Mutations in a minibinder against a Flavobacteriaceae lipoprotein

The target was a lipoprotein from Flavobacteriaceae, with the sequence MSCDSDGGFDPNTEQRIDFEKFTLVTPLDWVRFYPQGTDGFFGGLTNNRDTLYFDYGVFSFSSIDDVSENDETISFQELIVGGYSSKIVLEKREGEISTRFSFYSDKKDGTNLNRLYCYAPKDQELIKGIFLSHRFK

The starting binder was QDFPDDYEKLDKLFRELQRLLTKIFDRIIDRLLAEAAAAGGGGDAAADAAREVLEIQRRKQNLMYWIRRYLEYRARQ

Here is the predicted structure of the unmutated complex.
Amino acid sequence: MSCDSDGGFDPNTEQRIDFEKFTLVTPLDWVRFYPQGTDGFFGGLTNNRDTLYFDYGVFSFSSIDDVSENDETISFQELIVGGYSSKIVLEKREGEISTRFSFYSDKKDGTNLNRLYCYAPKDQELIKGIFLSHRFK
Amino acid sequence: QDFPDDYEKLDKLFRELQRLLTKIFDRIIDRLLAEAAAAGGGGDAAADAAREVLEIQRRKQNLMYWIRRYLEYRARQ
């Protein structure tokens, strides 16, 4: 528990959810809801307080190198998650009426890109923990 | 022998269209989720919003797929 800082989780309080092309580690009260298909290219998960959505693949976003700060950015972090170039972004949306908390990760192979996002997050620290657990399959 | 230049131009155009369309679809999702939050943000309203977001994402991916196929067809002409 305290000695495992990478890739591990506590199975008494956490679970690994399989989204076909990637996995996330979440508290036990998060549920994947209804991916639309056979391909695993979009979907979501929720604990009924916060909801994360994802879209995966070449049609998700163009490149992680195109994800940059602007006047709407509240916080911006570049890092490596699961061995891959990643960014965590908190930004103002709709003229500062709401915020979006997002995770971007890119294998830089042109096809395996993933974006997760949450509007008006209630628990940003918990959601950031979920972002940091992201692993491409 | 300008095959590499043609693919580079195709990829650049596709990326620009993707950036533009992503902005548009994100605006639709922003507005939808802001309205859901304003309505109280709980229960059935949240489930309805999630269903609508997933449908918007489906439409985006279908449109992007069709655009990519069209550009590839034109590059062969």
């Amino acid at each position: 528990m305290s000695c495992d800082s990478d890739g591990g989780f506590d199975p008494n309080t956490e679970q690994r959810i399989d989204f076909e092309k990637f996995t996330l580690v979440t508290p036990l009260d998060w549920v994947r809801f209804y991916p639309q298909g056979t391909d695993g290219f979009f979907g979501g998960l929720t604990n009924n307080r916060d909801t994360l959505y994802f879209d995966y693949g070449v049609f998700s976003f163009s490149s992680i190198d195109d994800v940059s700060e602007n006047d709407e950015t509240i916080s911006f972090q570049e890092l490596i998650v699961g061995g891959y170039s990643s960014k965590i972004v908190l930004e103002k949306r709709e003229g500062e009426i709401s915020t979006r908390f997002s995770f971007y990760s890119d294998k830089k192979d042109g096809t395996n890109l993933n974006r997760l996002y949450c509007y008006a997050p209630k628990d940003q620290e918990l959601i950031k923990g979920i972002f940091l657990s992201h692993r491409f399959k | 022998q300008d095959f590499p230049d043609d693919y580079e131009k195709l990829d650049k155009l596709f990326r620009e269209l993707q950036r533009l369309l992503t902005k548009i679809f994100d605006r639709i999702i922003d507005r939808l989720l802001a309205e859901a939050a304003a309505a109280g943000g709980g229960g059935d309203a949240a489930a309805d919003a999630a269903r609508e977001v997933l449908e918007i994402q489906r439409r985006k991916q279908n449109l992007m797929y069709w655009i990519r196929r069209y550009l590839e067809y034109r590059a062969r002409q």

All structures and binding effects described here were predicted by computation, and none was measured.

The first mutant carried Arg68Gln, in the binder's second helix, where the arginine had grazed the target's Val58 and Phe59. Computed binding went down relative to the starting design, which remained the template for further mutations. Glutamine kept only a faint contact with Phe59, so its shorter reach may have mattered.

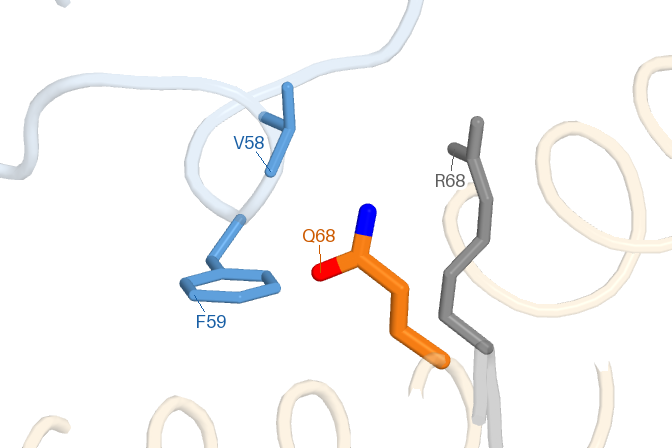
Arg68Gln near target Val58 and Phe59, with the old side chain gray, the new one orange and target residues blue. Dashes in these pictures mark polar contacts in a single prediction; the text counts only contacts that most of the models share.

Arg27Glu, Asp30Ser and Gln57Gly came together. Arg27 had no stable partner, Asp30 formed a salt bridge with target Arg93 and a hydrogen bond with Tyr119, and Gln57 lay against target Phe42 and hydrogen-bonded to Tyr117. The modelled interface deteriorated sharply. Serine kept only packing with Tyr119, and glycine hardly reached Phe42. The lost polar bonds were a likely cause, though no mutation was isolated.

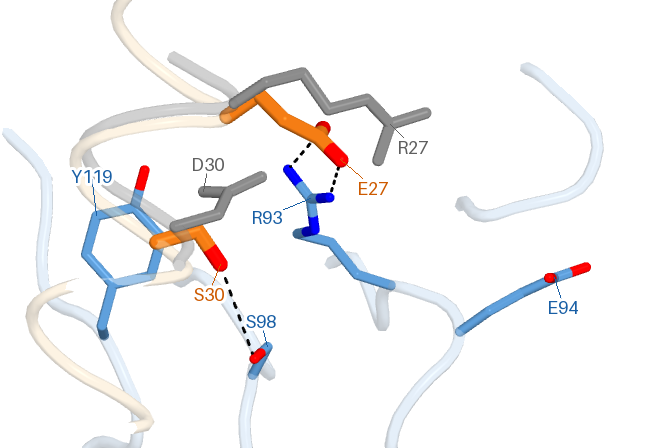
Asp30Ser and Arg27Glu, with target Arg93, Glu94 and Tyr119.

Gln18Arg replaced a first-helix glutamine that hydrogen-bonded to the target backbone at Val58 and Phe61 and rested against Phe61 and Ser62. It was predicted to weaken binding. Arginine kept the Val58 bond and lay along Val58, Phe59 and Phe61, but gave up the second bond and Ser62. Its broad tip may have fitted this loop poorly.

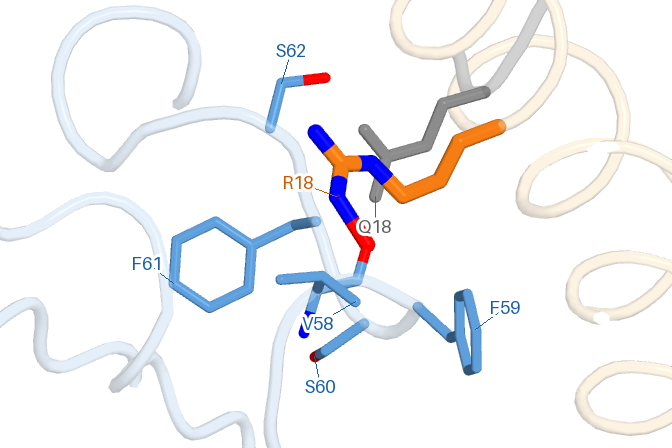
Gln18Arg beside the target loop from Val58 to Ser62.

Another mutant combined Arg15Val, Asp30Arg and Gln57Glu. Arg15 had brushed target Ser62, while Asp30 held the target's Arg93 and Tyr119, and Gln57 its Phe42 and Tyr117. Computed binding fell steeply, and the binder could not be placed reliably. There were no new contacts to interpret, although an arginine facing Arg93 would plausibly be repelled.

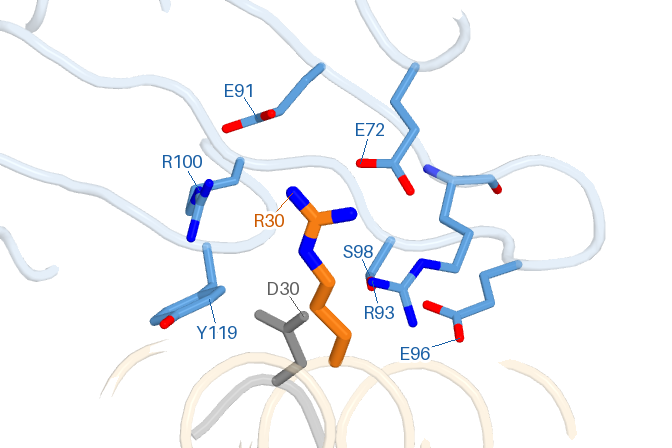
Asp30Arg, with target residues including Arg93, Arg100 and Tyr119.

Arg19Lys, Val53Ile and Arg58Tyr altered, respectively, a salt bridge to target Asp66 and contacts with target Tyr53 and Phe42. Together they were predicted to diminish binding greatly. All three new residues kept those partners, and lysine also reached target Ser62, so the contacts did not explain the loss.

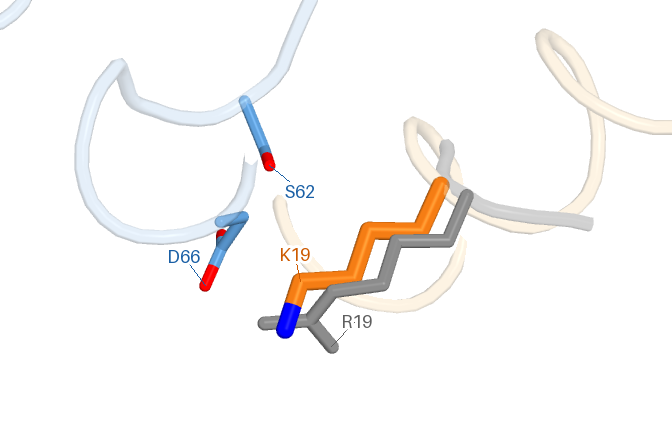
Arg19Lys near target Ser62 and Asp66.

Leu54Tyr changed a second-helix leucine nestled among the target's Phe33, Gly43 and Tyr53. The modelled interface deteriorated badly. Tyrosine lay instead against target Pro35, Gly37, Thr38 and Phe42, hydrogen-bonding to the Gly37 backbone, while binder Gln18, Lys60 and Gln61 each lost a bond to the target backbone. The ring was probably too large for the leucine's site and shifted the binder.

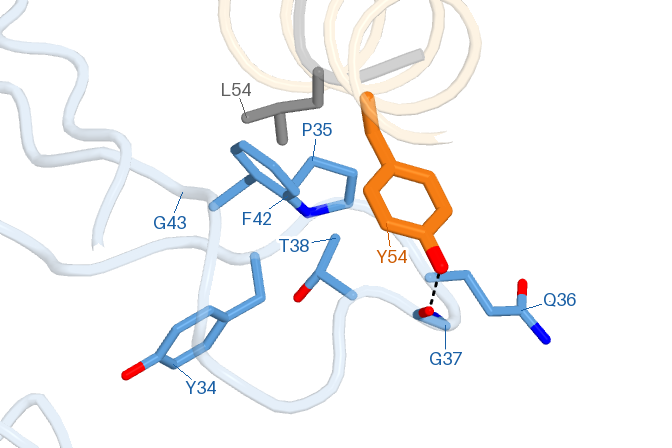
Leu54Tyr, with target Tyr34 through Thr38, Phe42 and Gly43.

Gln57Asn shortened the side chain that met target Phe42 and Tyr117. The mutation was predicted to be harmful. Asparagine preserved both contacts, but binder Gln18 and Lys60 lost their hydrogen bonds to the backbone of target Phe61 and Ser60. Reaching the same partners with a shorter amide may have pulled the helices slightly out of position.

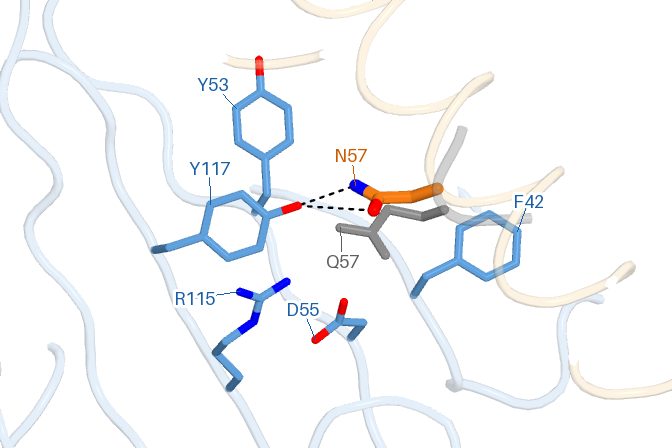
Gln57Asn among target Phe42, Tyr53, Asp55 and Tyr117.

Arg15Asn, Gln18Glu and Ala50Trp were combined. The first two positions faced the target loop around Ser62, and Ala50 sat against target Phe33 and Tyr53. Predicted binding dropped heavily, and no trustworthy bound arrangement emerged. Tryptophan may have been too bulky, and glutamate cannot donate hydrogen bonds as glutamine does, but the effects could not be separated.

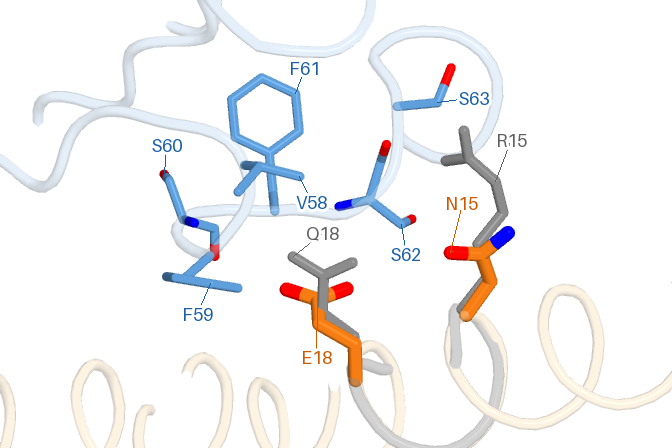
Gln18Glu and Arg15Asn, laid onto the template's pose, beside target Val58 through Ser63.

Gln18Lys, Leu33His and Tyr65Arg changed the loop-binding glutamine, a leucine against target Tyr119 and a tyrosine against target Phe59. The modelled interface improved, and this mutant became the template. Lysine kept the bond to target Val58 and the contact with Ser62, histidine touched target Tyr53 as well as Tyr119, and binder Arg65 and Arg68 both lay on Phe59. Wider contact with these aromatic rings may have helped, though no single mutation could be credited.

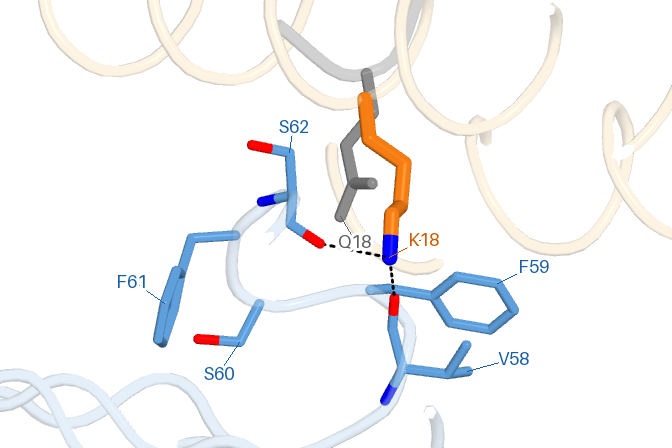
Gln18Lys beside target Val58 through Ser62.

Gln61Arg replaced a second-helix glutamine that hydrogen-bonded to the backbone of target Phe41 and touched Phe42. It was predicted to strengthen binding and was carried forward. Arginine ran along the target's Phe41, Phe42 and Phe59, formed a salt bridge with Asp55 and bonded to the Tyr56 backbone. A long side chain with a charged tip seemed well suited to an acid surrounded by aromatic rings.

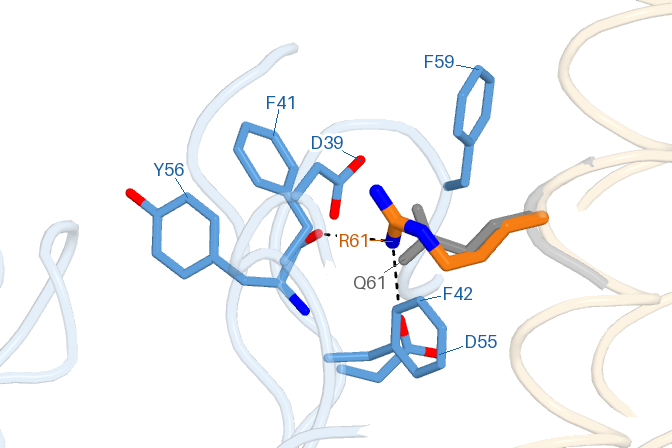
Gln61Arg among target Phe41, Phe42, Asp55, Tyr56 and Phe59.

On this new template, Thr22Val altered a first-helix residue that only skimmed target Ser60, Phe61 and Arg115. Computed binding was about the same, and the template was kept. Valine settled against Phe61, while the salt bridges from binder Arg15 to target Asp66 and binder Arg61 to target Asp55 disappeared. The gain and losses may have cancelled.

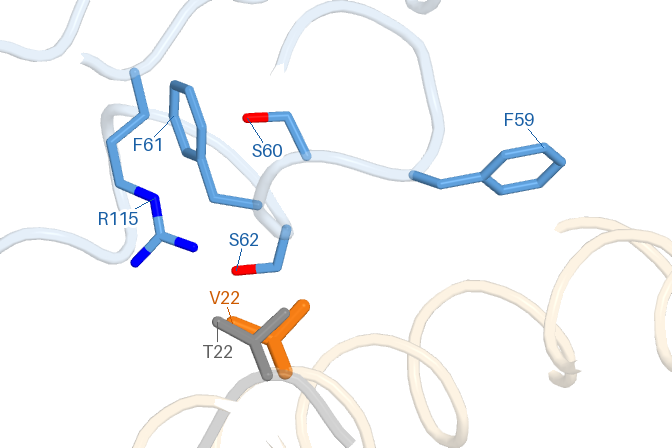
Thr22Val near target Ser60, Phe61 and Arg115.

Arg58Gly removed a side chain that bonded to the backbone of target Gln36 and leaned on Phe42. It was predicted to be harmless, but was not adopted. Glycine scarcely touched Phe42, and binder Arg61 gained a salt bridge with target Asp39. The contacts of Arg58 thus appeared dispensable or easily offset.

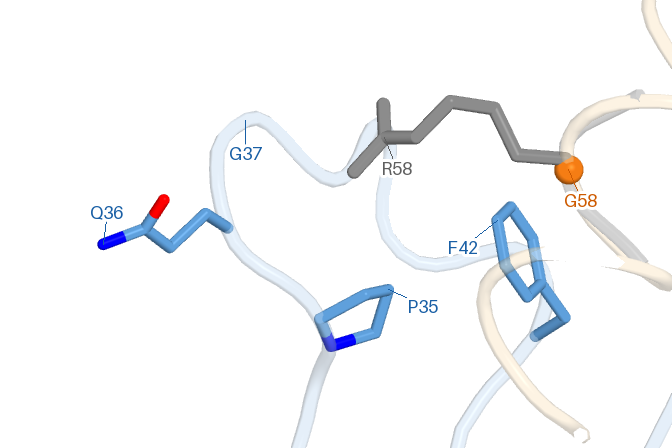
Arg58Gly, with target Pro35, Gln36, Gly37 and Phe42.

Asp26Gln neutralized a first-helix acid that paired with the target's Arg100 and Arg115. Predicted binding hardly moved, and the template stood. Glutamine lay against Arg100 and hydrogen-bonded to Arg115 and Tyr119, while binder Asp30 switched its salt bridge from target Arg93 to Arg100. This polar network apparently had room to rearrange.

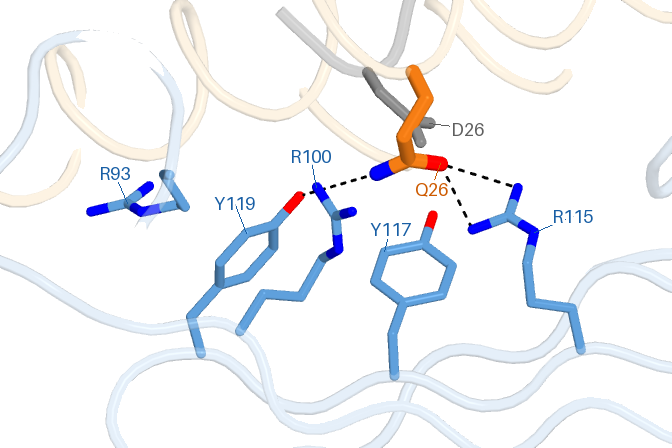
Asp26Gln among target Arg93, Arg100, Arg115 and Tyr119.

Asp30Ser, Arg61Glu and Met64Ile changed the acid facing target Arg93 and Tyr119, the arginine paired with target Asp55, and a methionine on target Phe59. The combination was predicted to be very harmful. Positions 30 and 61 kept some packing but lost their salt bridges and hydrogen bonds, while isoleucine stayed on Phe59. Glutamate was probably repelled by Asp55, although the other mutations may have contributed.

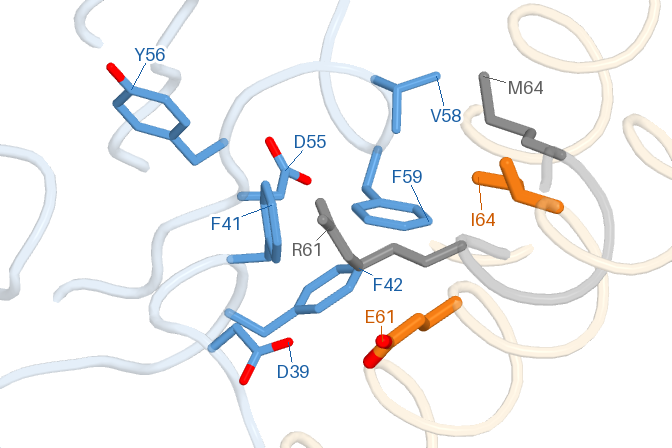
Arg61Glu and Met64Ile, with target Phe42, Asp55 and Phe59.

Arg65Pro replaced a second-helix residue resting on target Phe59. Computed binding went down by a wide margin. Proline still touched Phe59, but binder Arg15, Leu54 and Arg58 lost contacts with target Asp66, Phe42 and Gln36, respectively. Proline lacks the backbone hydrogen-bond donor that a helix needs, so a distorted helix was the likely cause.

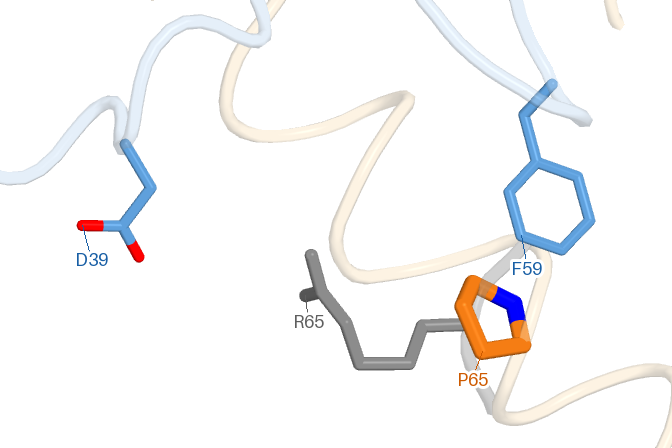
Arg65Pro near target Asp39 and Phe59.

Asp2Thr lay in the loop at the binder's amino terminus, where aspartate made no lasting contact with the target. The modelled interface was essentially unchanged, and the mutation was not kept. Threonine found no partner either, presumably because the position was too remote.

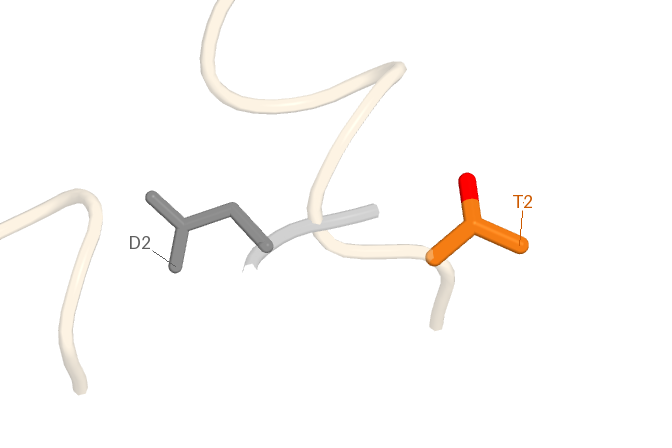
Asp2Thr, with the template laid onto the mutant's pose and no target residue close enough to draw.

The best design overall carried Gln18Lys, Leu33His, Gln61Arg and Tyr65Arg. It had a confidently modelled interface and was predicted to bind better than the starting binder. Its sequence was QDFPDDYEKLDKLFRELKRLLTKIFDRIIDRLHAEAAAAGGGGDAAADAAREVLEIQRRKRNLMRWIRRYLEYRARQ

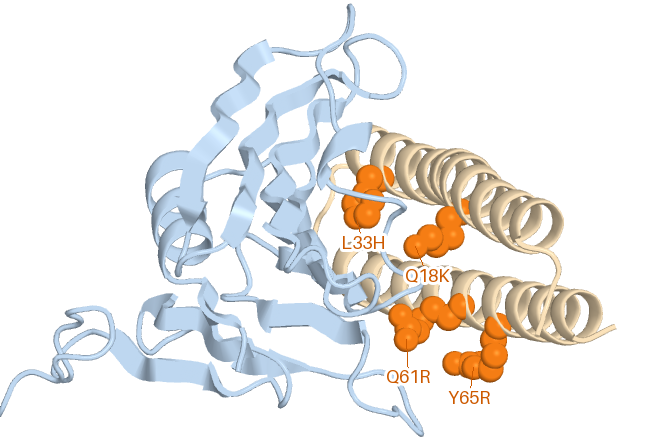
The whole final complex, with the target pale blue, the binder pale orange and the mutated side chains as orange spheres.

The predictions favored a second helix that covered the target's aromatic residues and brought positive charge to its Asp55. Arginine at binder position 61 was the only gain traced to a single mutation, and it shared Asp55 with binder Lys60. Leucine suited position 54 far better than tyrosine, and glutamine suited position 57, opposite target Tyr117, better than asparagine. Binder Phe14, Met64, Arg65 and Arg68 supplied aromatic or long side chains around target Phe59.

On the first helix, the predictions favored lysine or glutamine at position 18 to bond with the target backbone, and histidine at 33 as part of a combined change. They appeared to favor Asp30 opposite target Arg93 and Tyr119, although it was never mutated alone. Position 26 accepted an acid or an amide, and positions 2, 22 and 58 each tolerated a substitution. The models argued against arginine at 18, glutamine at 68 and proline at 65, and, less certainly because they came in combinations, against acids at 18, 57 or 61 and a bulky residue at 50.